Researcher: The target is an HD domain-containing protein from Amedibacillus dolichus.

Target sequence: MDRLEYIRIQVDTIIDRIQDPMIRRLAYTHTYGVSSNAALLATLRHIDYELACIGAMLHDLSIYAENHPHRTHAQRSAQLAKELLAASGLFCDHEIQQITLAIANHSNKLAHGNDSLSELLKDADTLEHYLYNPNIKCSPNESHRLYTILKELKKNK

Starting minibinder: SNNISLDEIEKRIETDDVKELEELLVILVNKLKASEDDDEYVRIVKLVMKASARVRKLDPGNTFSVFVLYYVFFVPH

Folding the sequences together gives this model.
């Protein structure tokens, strides 16, 4: 079983239930954009590509499943991801714990020094915010993180 | 400045003036960034969704309303 494709199918089903077609388009754009960034960063940093992309696919589930953002969306998304991953029967407890920790931490862009998967997901998310509209100034909470990511990408061309 | 209440914003959202709706969206984003209450936060998001949907109906090519939706849903505050 291709575990990443299985998770993509589950996430697509959730996003497809969004009634507003513009919010649905933005959910697809953001989710798959973060997953593409996660793939790139996992390759550059020699981190598990599959877990990185899956974490990215699941990182904002509470926004899509519950029809509106909440201040605690990272924690709620981590809980929904845990339930989805456990129900699949495709992941061991350690993998579920790694993915859900990264999701729970992902909105705290000012914290540094978390485990490598958590830091990767924060970076992938921050990079997607920039790439969505690079002419808009980055949030102060993400500016240092973005600068560090762009510096890394320039060094690895 | 941006001191109008959410009750007043909710009344004004019924306007057919796209420029006024865009101004209300800016005010709502600023209130969202300053909000410390979860119930208020959810109310602001719902007003953004409503105002944005009205802008899209009145001006289908409006890119500002789409950016505001993206910002509110996916960018941390």
């Amino acid at each position: 079983m291709d575990r990443l494709e299985y998770i993509r199918i589950q996430v697509d089903t959730i996003i497809d239930r969004i009634q507003d077609p513009m919010i649905r388009r933005l959910a697809y754009t953001h989710t798959y954009g973060v997953s593409s960034n996660a793939a790139l960063l996992a390759t550059l940093r020699h981190i598990d590509y599959e877990l990185a992309c899956i974490g990215a696919m699941l990182h904002d589930l509470s926004i899509y499943a519950e029809n509106h953002p909440h201040r605690t969306h990272a924690q709620r998304s981590a809980q929904l991801a845990k339930e989805l991953l456990a129900a699949s029967g495709l992941f061991c407890d350690h993998e579920i714990q790694q993915i859900t920790l990264a999701i729970a931490n992902h909105s705290n862009k000012l914290a540094h020094g978390n485990d490598s998967l958590s830091e990767l997901l924060k970076d992938a998310d921050t990079l997607e915010h920039y790439l969505y509209n690079p002419n808009i100034k980055c949030s102060p909470n993400e500016s240092h993180r973005l600068y560090t990511i762009l510096k890394e990408l320039k060094k690895n061309k | 400045s941006n001191n109008i209440s959410l009750d007043e914003i909710e009344k004004r959202i019924e306007t057919d003036d796209v420029k006024e709706l865009e101004e209300l969206l800016v005010i709502l984003v600023n209130k969202l960034k300053a909000s410390e209450d979860d119930d208020e936060y959810v109310r602001i998001v719902k007003l953004v969704m409503k105002a944005s949907a009205r802008v899209r109906k009145l001006d289908p090519g409006n890119t500002f309303s789409v950016f505001v939706l993206y910002y509110v849903f996916f960018v941390p505050h």

The structures and binding outcomes here are all computational predictions, and none has been measured.

What does Y41→L/R56→K do to the binder?

Modeller: It comes out behind the starting design in the prediction. Binder Y41, in helix 3, lies against the target loop at P69, H70 and R71, while R56 forms a salt bridge with target D20 and touches M22. The candidate has no reliable placement, so its contacts are unknown. Leucine gives up the aromatic ring and lysine keeps the charge with a smaller head group, but either could be responsible.

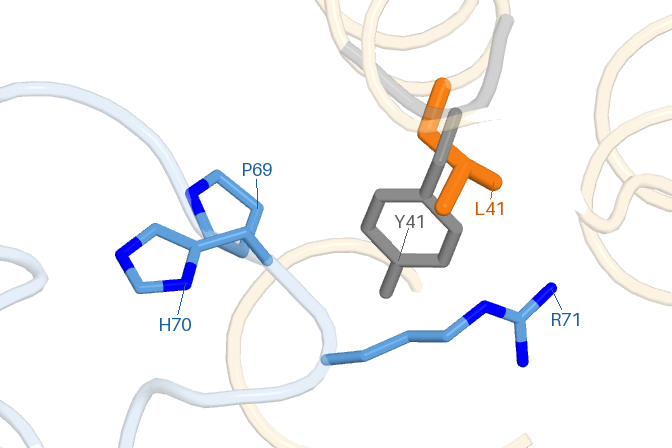
Y41→L beside target P69, H70 and R71, with the old side chain gray, the new one orange and target residues blue. Each close-up shows one of several predicted models, with close polar atoms joined by dashes; the text goes by what most predictions agree on, which may be fewer bonds.

Researcher: And Y41→V/H77→R?

Modeller: The modelled interaction gets much weaker, with no dependable pose. Binder H77, at the chain's end, has no consistent target contact to lose. That casts suspicion on valine being too short to cover the loop as Y41 does, though the added arginine could matter too.

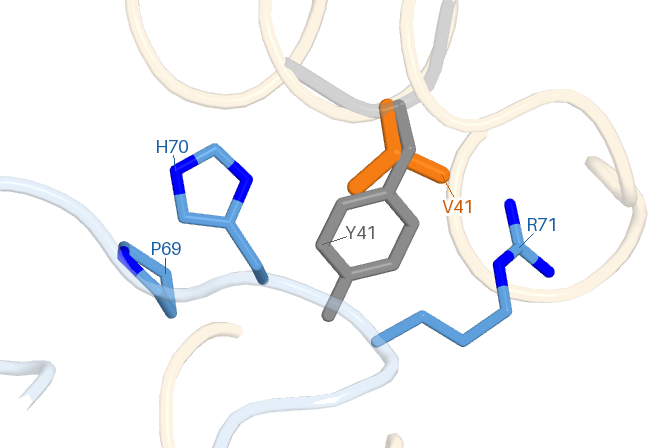
Y41→V, overlaid on the earlier design's pose, near target P69, H70 and R71.

Researcher: What about L69→F in the binder's helix 4?

Modeller: It is computed to be strongly unfavorable. Binder L69 nestles against target M22, I23 and L26, a hydrophobic patch on a helix. Phenylalanine is also hydrophobic, yet the complex no longer settles into a clear arrangement. The larger, rigid ring probably does not fit.

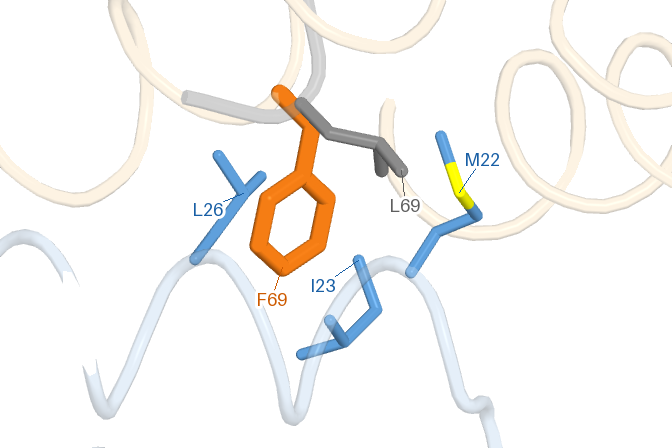
L69→F with target M22, I23 and L26.

Researcher: How does F74→L fare?

Modeller: It underperforms badly in silico. Binder F74, also in helix 4, rests among target L26, A27, H30 and Y64, and its backbone hydrogen-bonds to H129. The leucine version cannot be placed with confidence. I infer that this site needs the ring's size and flat shape as well as its hydrophobicity.

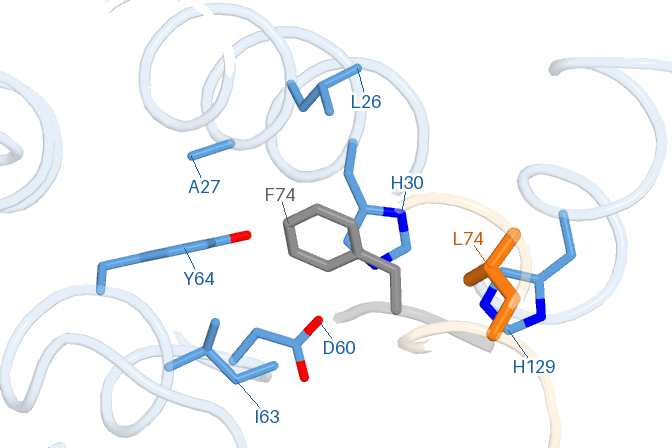
F74→L, overlaid on the earlier design's pose, among target L26, A27, H30, Y64 and H129.

Researcher: What happens with F67→Q?

Modeller: This is predicted to stabilize the complex, and it becomes the current lead. Binder F67, in helix 4, touches target I136, and so does glutamine, so the contacts don't explain the gain. A flexible polar side chain may suit a spot that also has target N133 nearby.

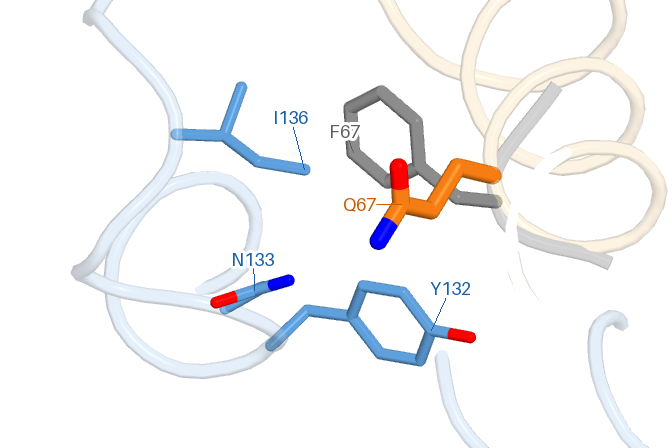
F67→Q near target Y132, N133 and I136.

Researcher: And Q67→I at that same position?

Modeller: It falls far behind the current lead in the prediction, so Q67 stays. Glutamine reaches target I136, whereas the isoleucine candidate has no trustworthy pose. Hydrophobicity alone is an unlikely cause, since phenylalanine is tolerated. Branching close to the backbone may fit poorly here.

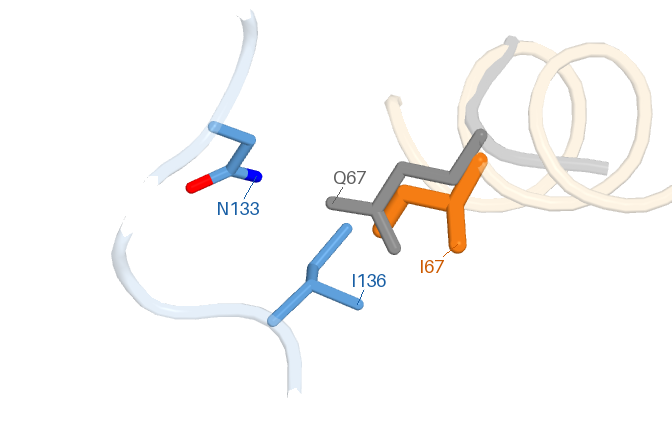
Q67→I, overlaid on the earlier design's pose, beside target N133 and I136.

Researcher: What comes of R56→S/L69→I/Y70→R/F73→S?

Modeller: The set is predicted to destabilize the complex severely, leaving its arrangement uncertain. In the current lead, binder Y70 lies against target L26, H129 and Y132 and hydrogen-bonds to H30 and E128, while F73 covers I23 and I63. The mutations remove both rings from helix 4, take away the charge that pairs with D20, and reshape the side chain at I23 and L26. I cannot apportion the loss.

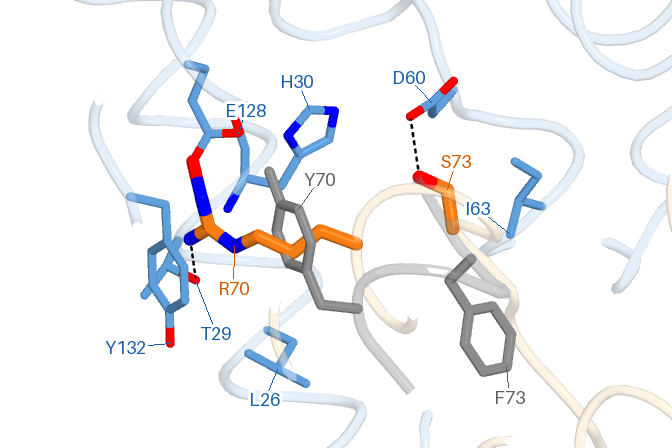
Y70→R/F73→S near target L26, H30, I63, E128 and Y132.

Researcher: What about Y41→Q/Y70→L?

Modeller: That pair is computed to be very unfavorable. Binder Y41 contacts target P69 and H70 and hydrogen-bonds to the H70 backbone. Glutamine lacks its broad face, and leucine cannot make Y70's hydrogen bonds to H30 and E128. Both are plausible costs, but there is no reliable pose to inspect.

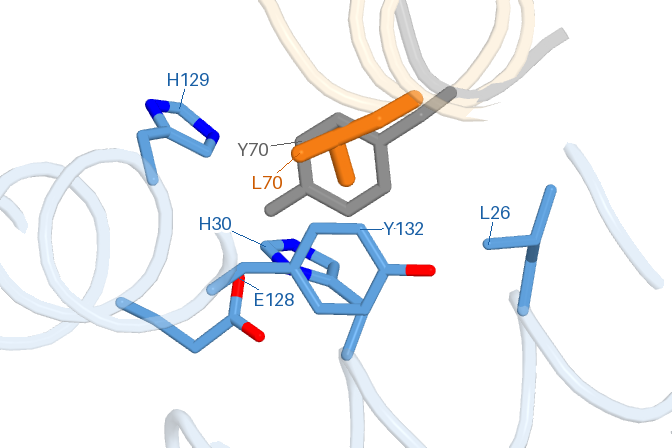
Y70→L with target L26, H30, E128, H129 and Y132.

Researcher: And Y70→L/V75→I?

Modeller: Again the modelled interaction gets far weaker, and the binder's placement is unresolved. V75, in the loop after helix 4, touches target H129, and isoleucine is only a little larger. Y70→L appears in both of these candidates, which suggests the tyrosine matters without isolating its effect.

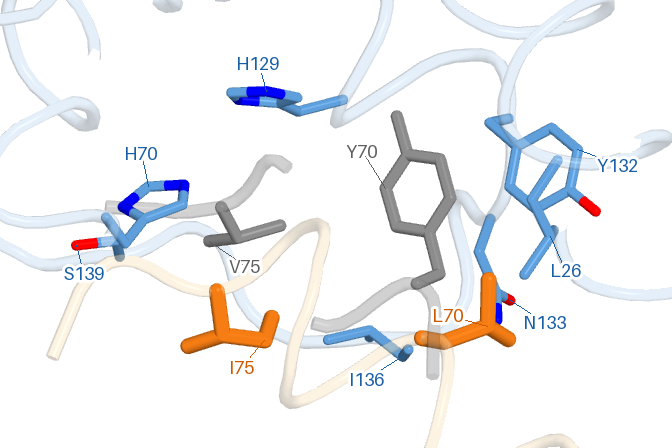
Y70→L/V75→I near target L26, H129, Y132 and N133.

Researcher: How about E36→K/D38→E?

Modeller: The pair outperforms the current lead in silico and replaces it. Binder position 36, in a loop, only grazes target R71 with either residue. In helix 3, D38 touches P69 and forms a salt bridge with R71. The longer E38 instead lies along H70 and R71 and hydrogen-bonds to the R71 backbone. Binder F74 also gains contact with I63. A better fit to the loop may help, though the mutations are not separated.

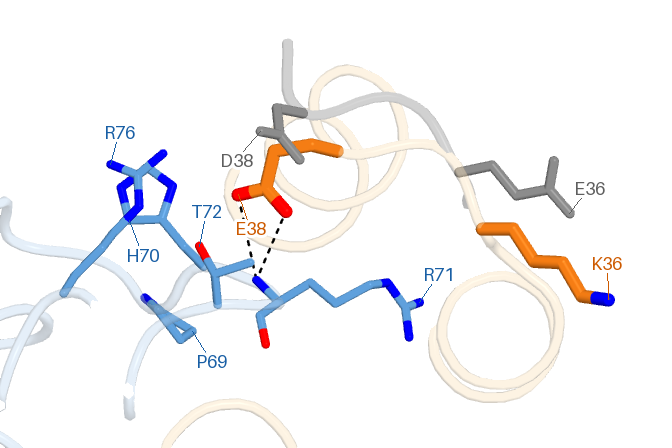
E36→K/D38→E beside target P69, H70 and R71.

Researcher: What does M49→Q do?

Modeller: It comes out behind in the prediction, and M49 stays. This helix 3 position touches target I23 before and after, while binder F74 trades its I63 contact for A27. In this setting, a polar amide may be a poorer partner for isoleucine than methionine is.

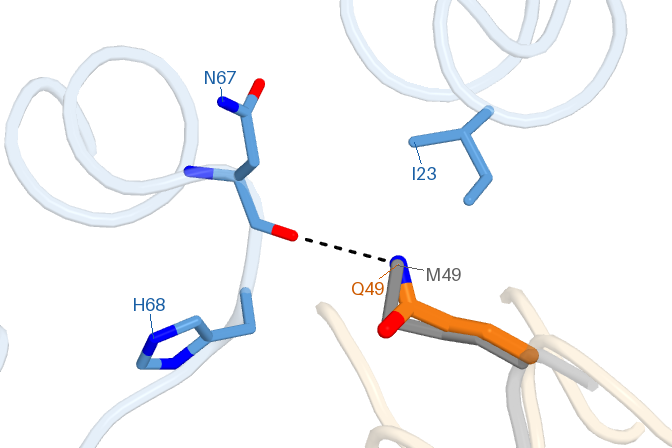
M49→Q near target I23, N67 and H68.

Researcher: And V45→T/M49→I/Y70→R/V75→Y?

Modeller: This candidate underperforms in silico. Binder T45 keeps valine's contact with target P69, and I49 still meets I23. R70 stays against L26 and Y132 and forms a salt bridge with E128, but loses tyrosine's hydrogen bond to H30 and its contact with H129. Y75 keeps the H129 contact and adds a hydrogen bond to that residue's backbone. The new polar links apparently do not repay what the set gives up.

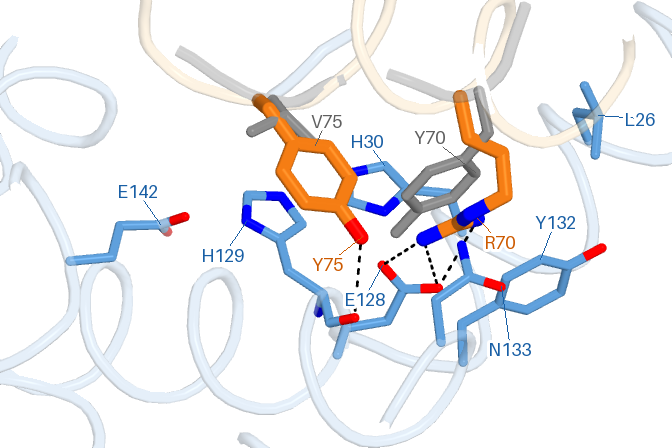
Y70→R/V75→Y among target L26, H30, E128, H129 and Y132.

Researcher: What about F73→M alone?

Modeller: The modelled interaction is essentially unchanged, so the current lead stands. Binder F73 now spans target I23, I63, H68 and P69, whereas methionine keeps only P69. Binder Y70 gains a hydrogen bond to the E128 backbone, which may compensate. The ring at 73 looks dispensable despite its broad footprint.

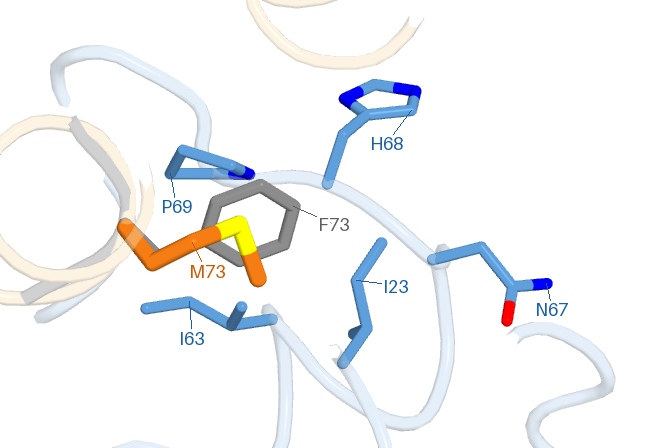
F73→M with target I23, I63, H68 and P69.

Researcher: How does S35→L/R56→L/F73→M/V75→T fare?

Modeller: It is predicted to destabilize the complex greatly. Binder L35 preserves the backbone hydrogen bond to target R71. L56 still touches M22 but cannot pair with D20, M73 shifts to I23 and L26, and T75 only brushes H129, S139 and E142. Binder V42 also loses H68, and V66 loses L26. Since F73→M is neutral alone, the lost salt bridge and looser tail are likelier causes.

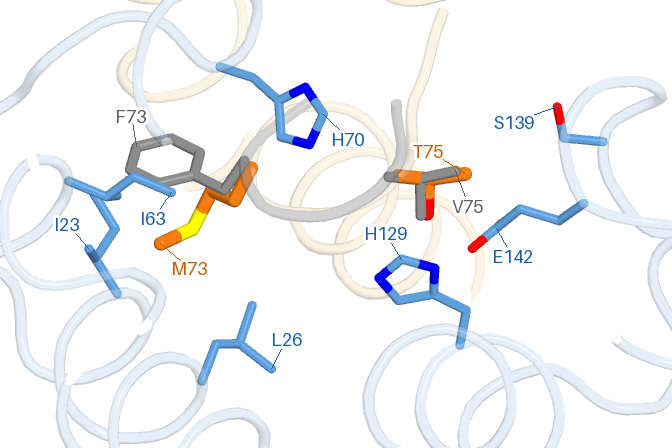
F73→M/V75→T near target I23, L26, H129 and E142.

Researcher: And L32→F/E38→D/M49→Q/F73→M?

Modeller: Together they are computed to be favorable, and all are carried into the current lead. Binder position 32, in helix 2, has no consistent target contact either way. D38 keeps the contact with target H70 and the hydrogen bond to the R71 backbone, and adds a hydrogen bond to H70. Q49 retains I23 and now hydrogen-bonds to the N67 backbone, while M73 rests on H68. Binder Y41 gains P69, and P76 moves from E142 to S107.

M49→Q alone is unfavorable and F73→M alone is neutral, so context seems to matter. Perhaps the slimmer methionine lets glutamine reach the loop, but no single mutation can take the credit.

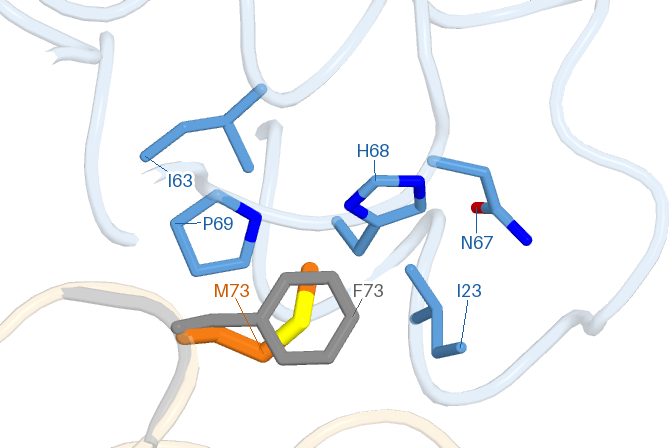
F73→M beside target I23, I63, N67, H68 and P69.

Researcher: What happens with K36→R/D37→N/Q49→E/M73→K?

Modeller: The modelled interaction weakens sharply. Binder positions 36 and 37 still only skim target R71. E49 keeps I23 but loses the hydrogen bond to the N67 backbone, consistent with glutamate lacking an amide donor. K73 hydrogen-bonds to N67 instead of resting on H68. Binder D38 regains a salt bridge with R71 but lets go of H70 and the R71 backbone, while F74 adds A27 and P76 adds E142. Placing charges near hydrophobic I23 may be costly.

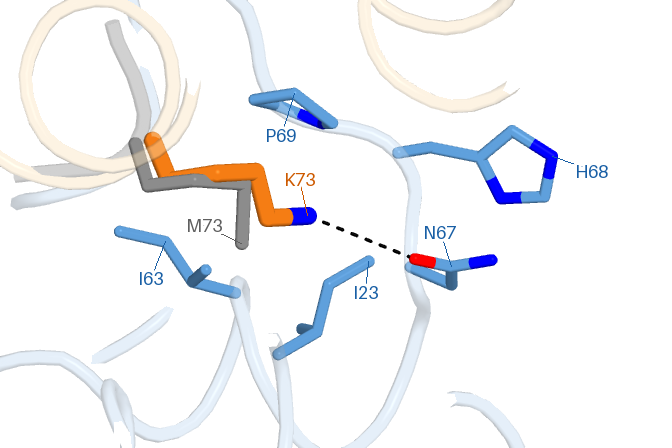
M73→K near target I23, I63, N67 and H68.

Researcher: And K36→E by itself?

Modeller: It comes out level in the prediction, and K36 stays. Either residue makes only glancing contact with target R71, so charge here seems to matter little. That hints that the earlier E36→K/D38→E gain owes more to position 38, although the background differs.

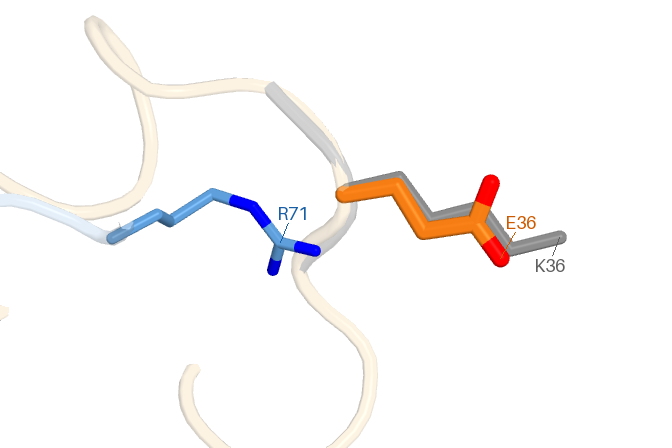
K36→E beside target R71.

Researcher: What about Q49→N?

Modeller: This is computed to be unfavorable. Asparagine still touches target I23 but loses the hydrogen bond to the N67 backbone. Binder D38 also loses its hydrogen bonds to H70 and the R71 backbone, and V42 loses H70. The amide is the same but one carbon closer in, so reach probably matters.

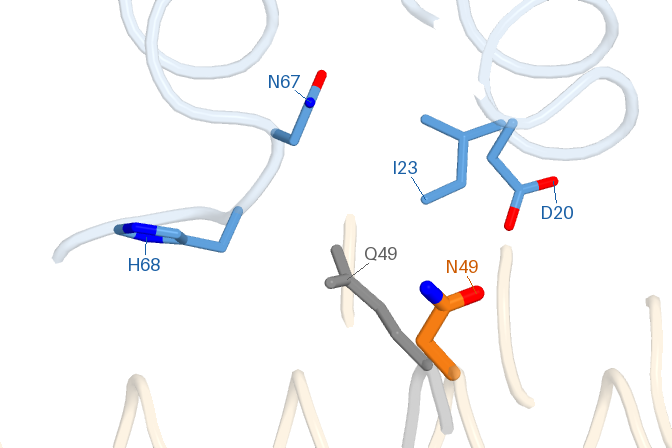
Q49→N with target I23, N67 and H68.

Researcher: And Y41→W/K46→P/R56→E/Y70→F?

Modeller: That set underperforms by a wide margin in silico. Binder W41 only brushes target P69 and R71, where tyrosine fits against the loop. P46 loses lysine's contact with H68 and may distort helix 3. E56 still touches M22 but swaps the salt bridge for a like charge near D20. F70 stays against H30, E128, H129 and Y132, but loses L26 and has no hydroxyl for hydrogen bonding. Binder D38 also releases H70 and the R71 backbone, though L69 gains M22. Any of the mutations could contribute.

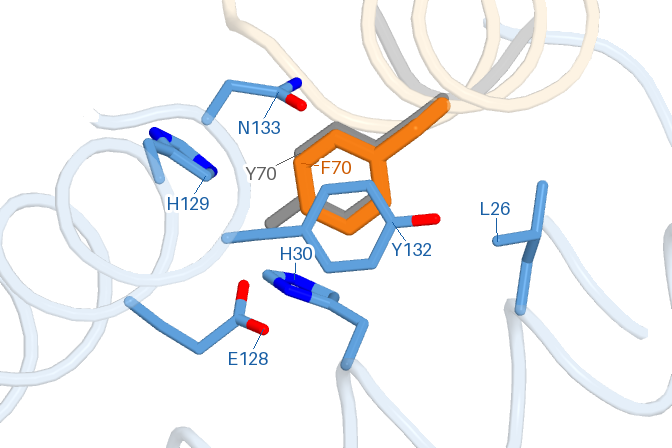
Y70→F among target L26, H30, E128, H129 and Y132.

Researcher: Which design is best overall?

Modeller: The one carrying L32→F/E36→K/M49→Q/F67→Q/F73→M, with position 38 back at aspartate. It comes out far ahead of the start in the prediction, and its interface is modelled confidently.

Final sequence: SNNISLDEIEKRIETDDVKELEELLVILVNKFKASKDDDEYVRIVKLVQKASARVRKLDPGNTFSVQVLYYVMFVPH

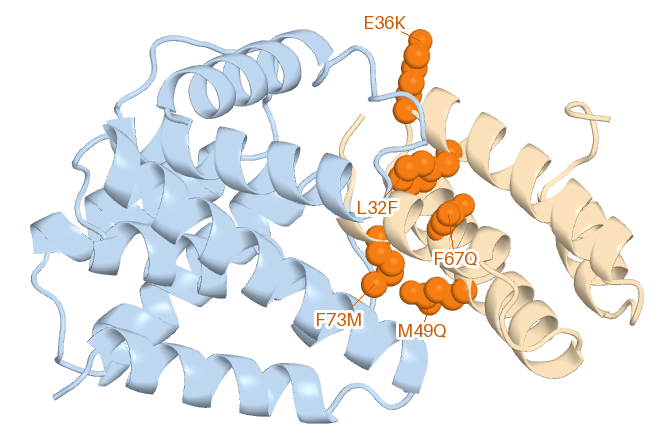
The whole final complex, with the target pale blue, the binder pale orange and side chains that differ from the start as orange spheres.

Researcher: What does this target want from a binder?

Modeller: The predictions favor a close hydrophobic fit from helix 4. Binder V66 and L69 cover target M22, I23 and L26, and F74 sits among L26, H30, I63 and Y64. Position 67 favors glutamine, which in the final model hydrogen-bonds to N133. Position 73 accepts phenylalanine or methionine.

Along the target loop from N67 to R71, they favor binder Y41's ring, an acidic residue at 38 and, in the final context, glutamine at 49 to reach the N67 backbone. They also favor keeping Y70, with its hydrogen bonds to H30 and E128, and R56 opposite D20. The case for Y41, R56 and Y70 rests on combined mutations, so it is less direct.

The clearest things to avoid are a ring at 69, leucine at 74, isoleucine at 67 and shortening Q49. Charges at 49 and 73 and proline in helix 3 are also suspect, while charge at 36 makes little predicted difference.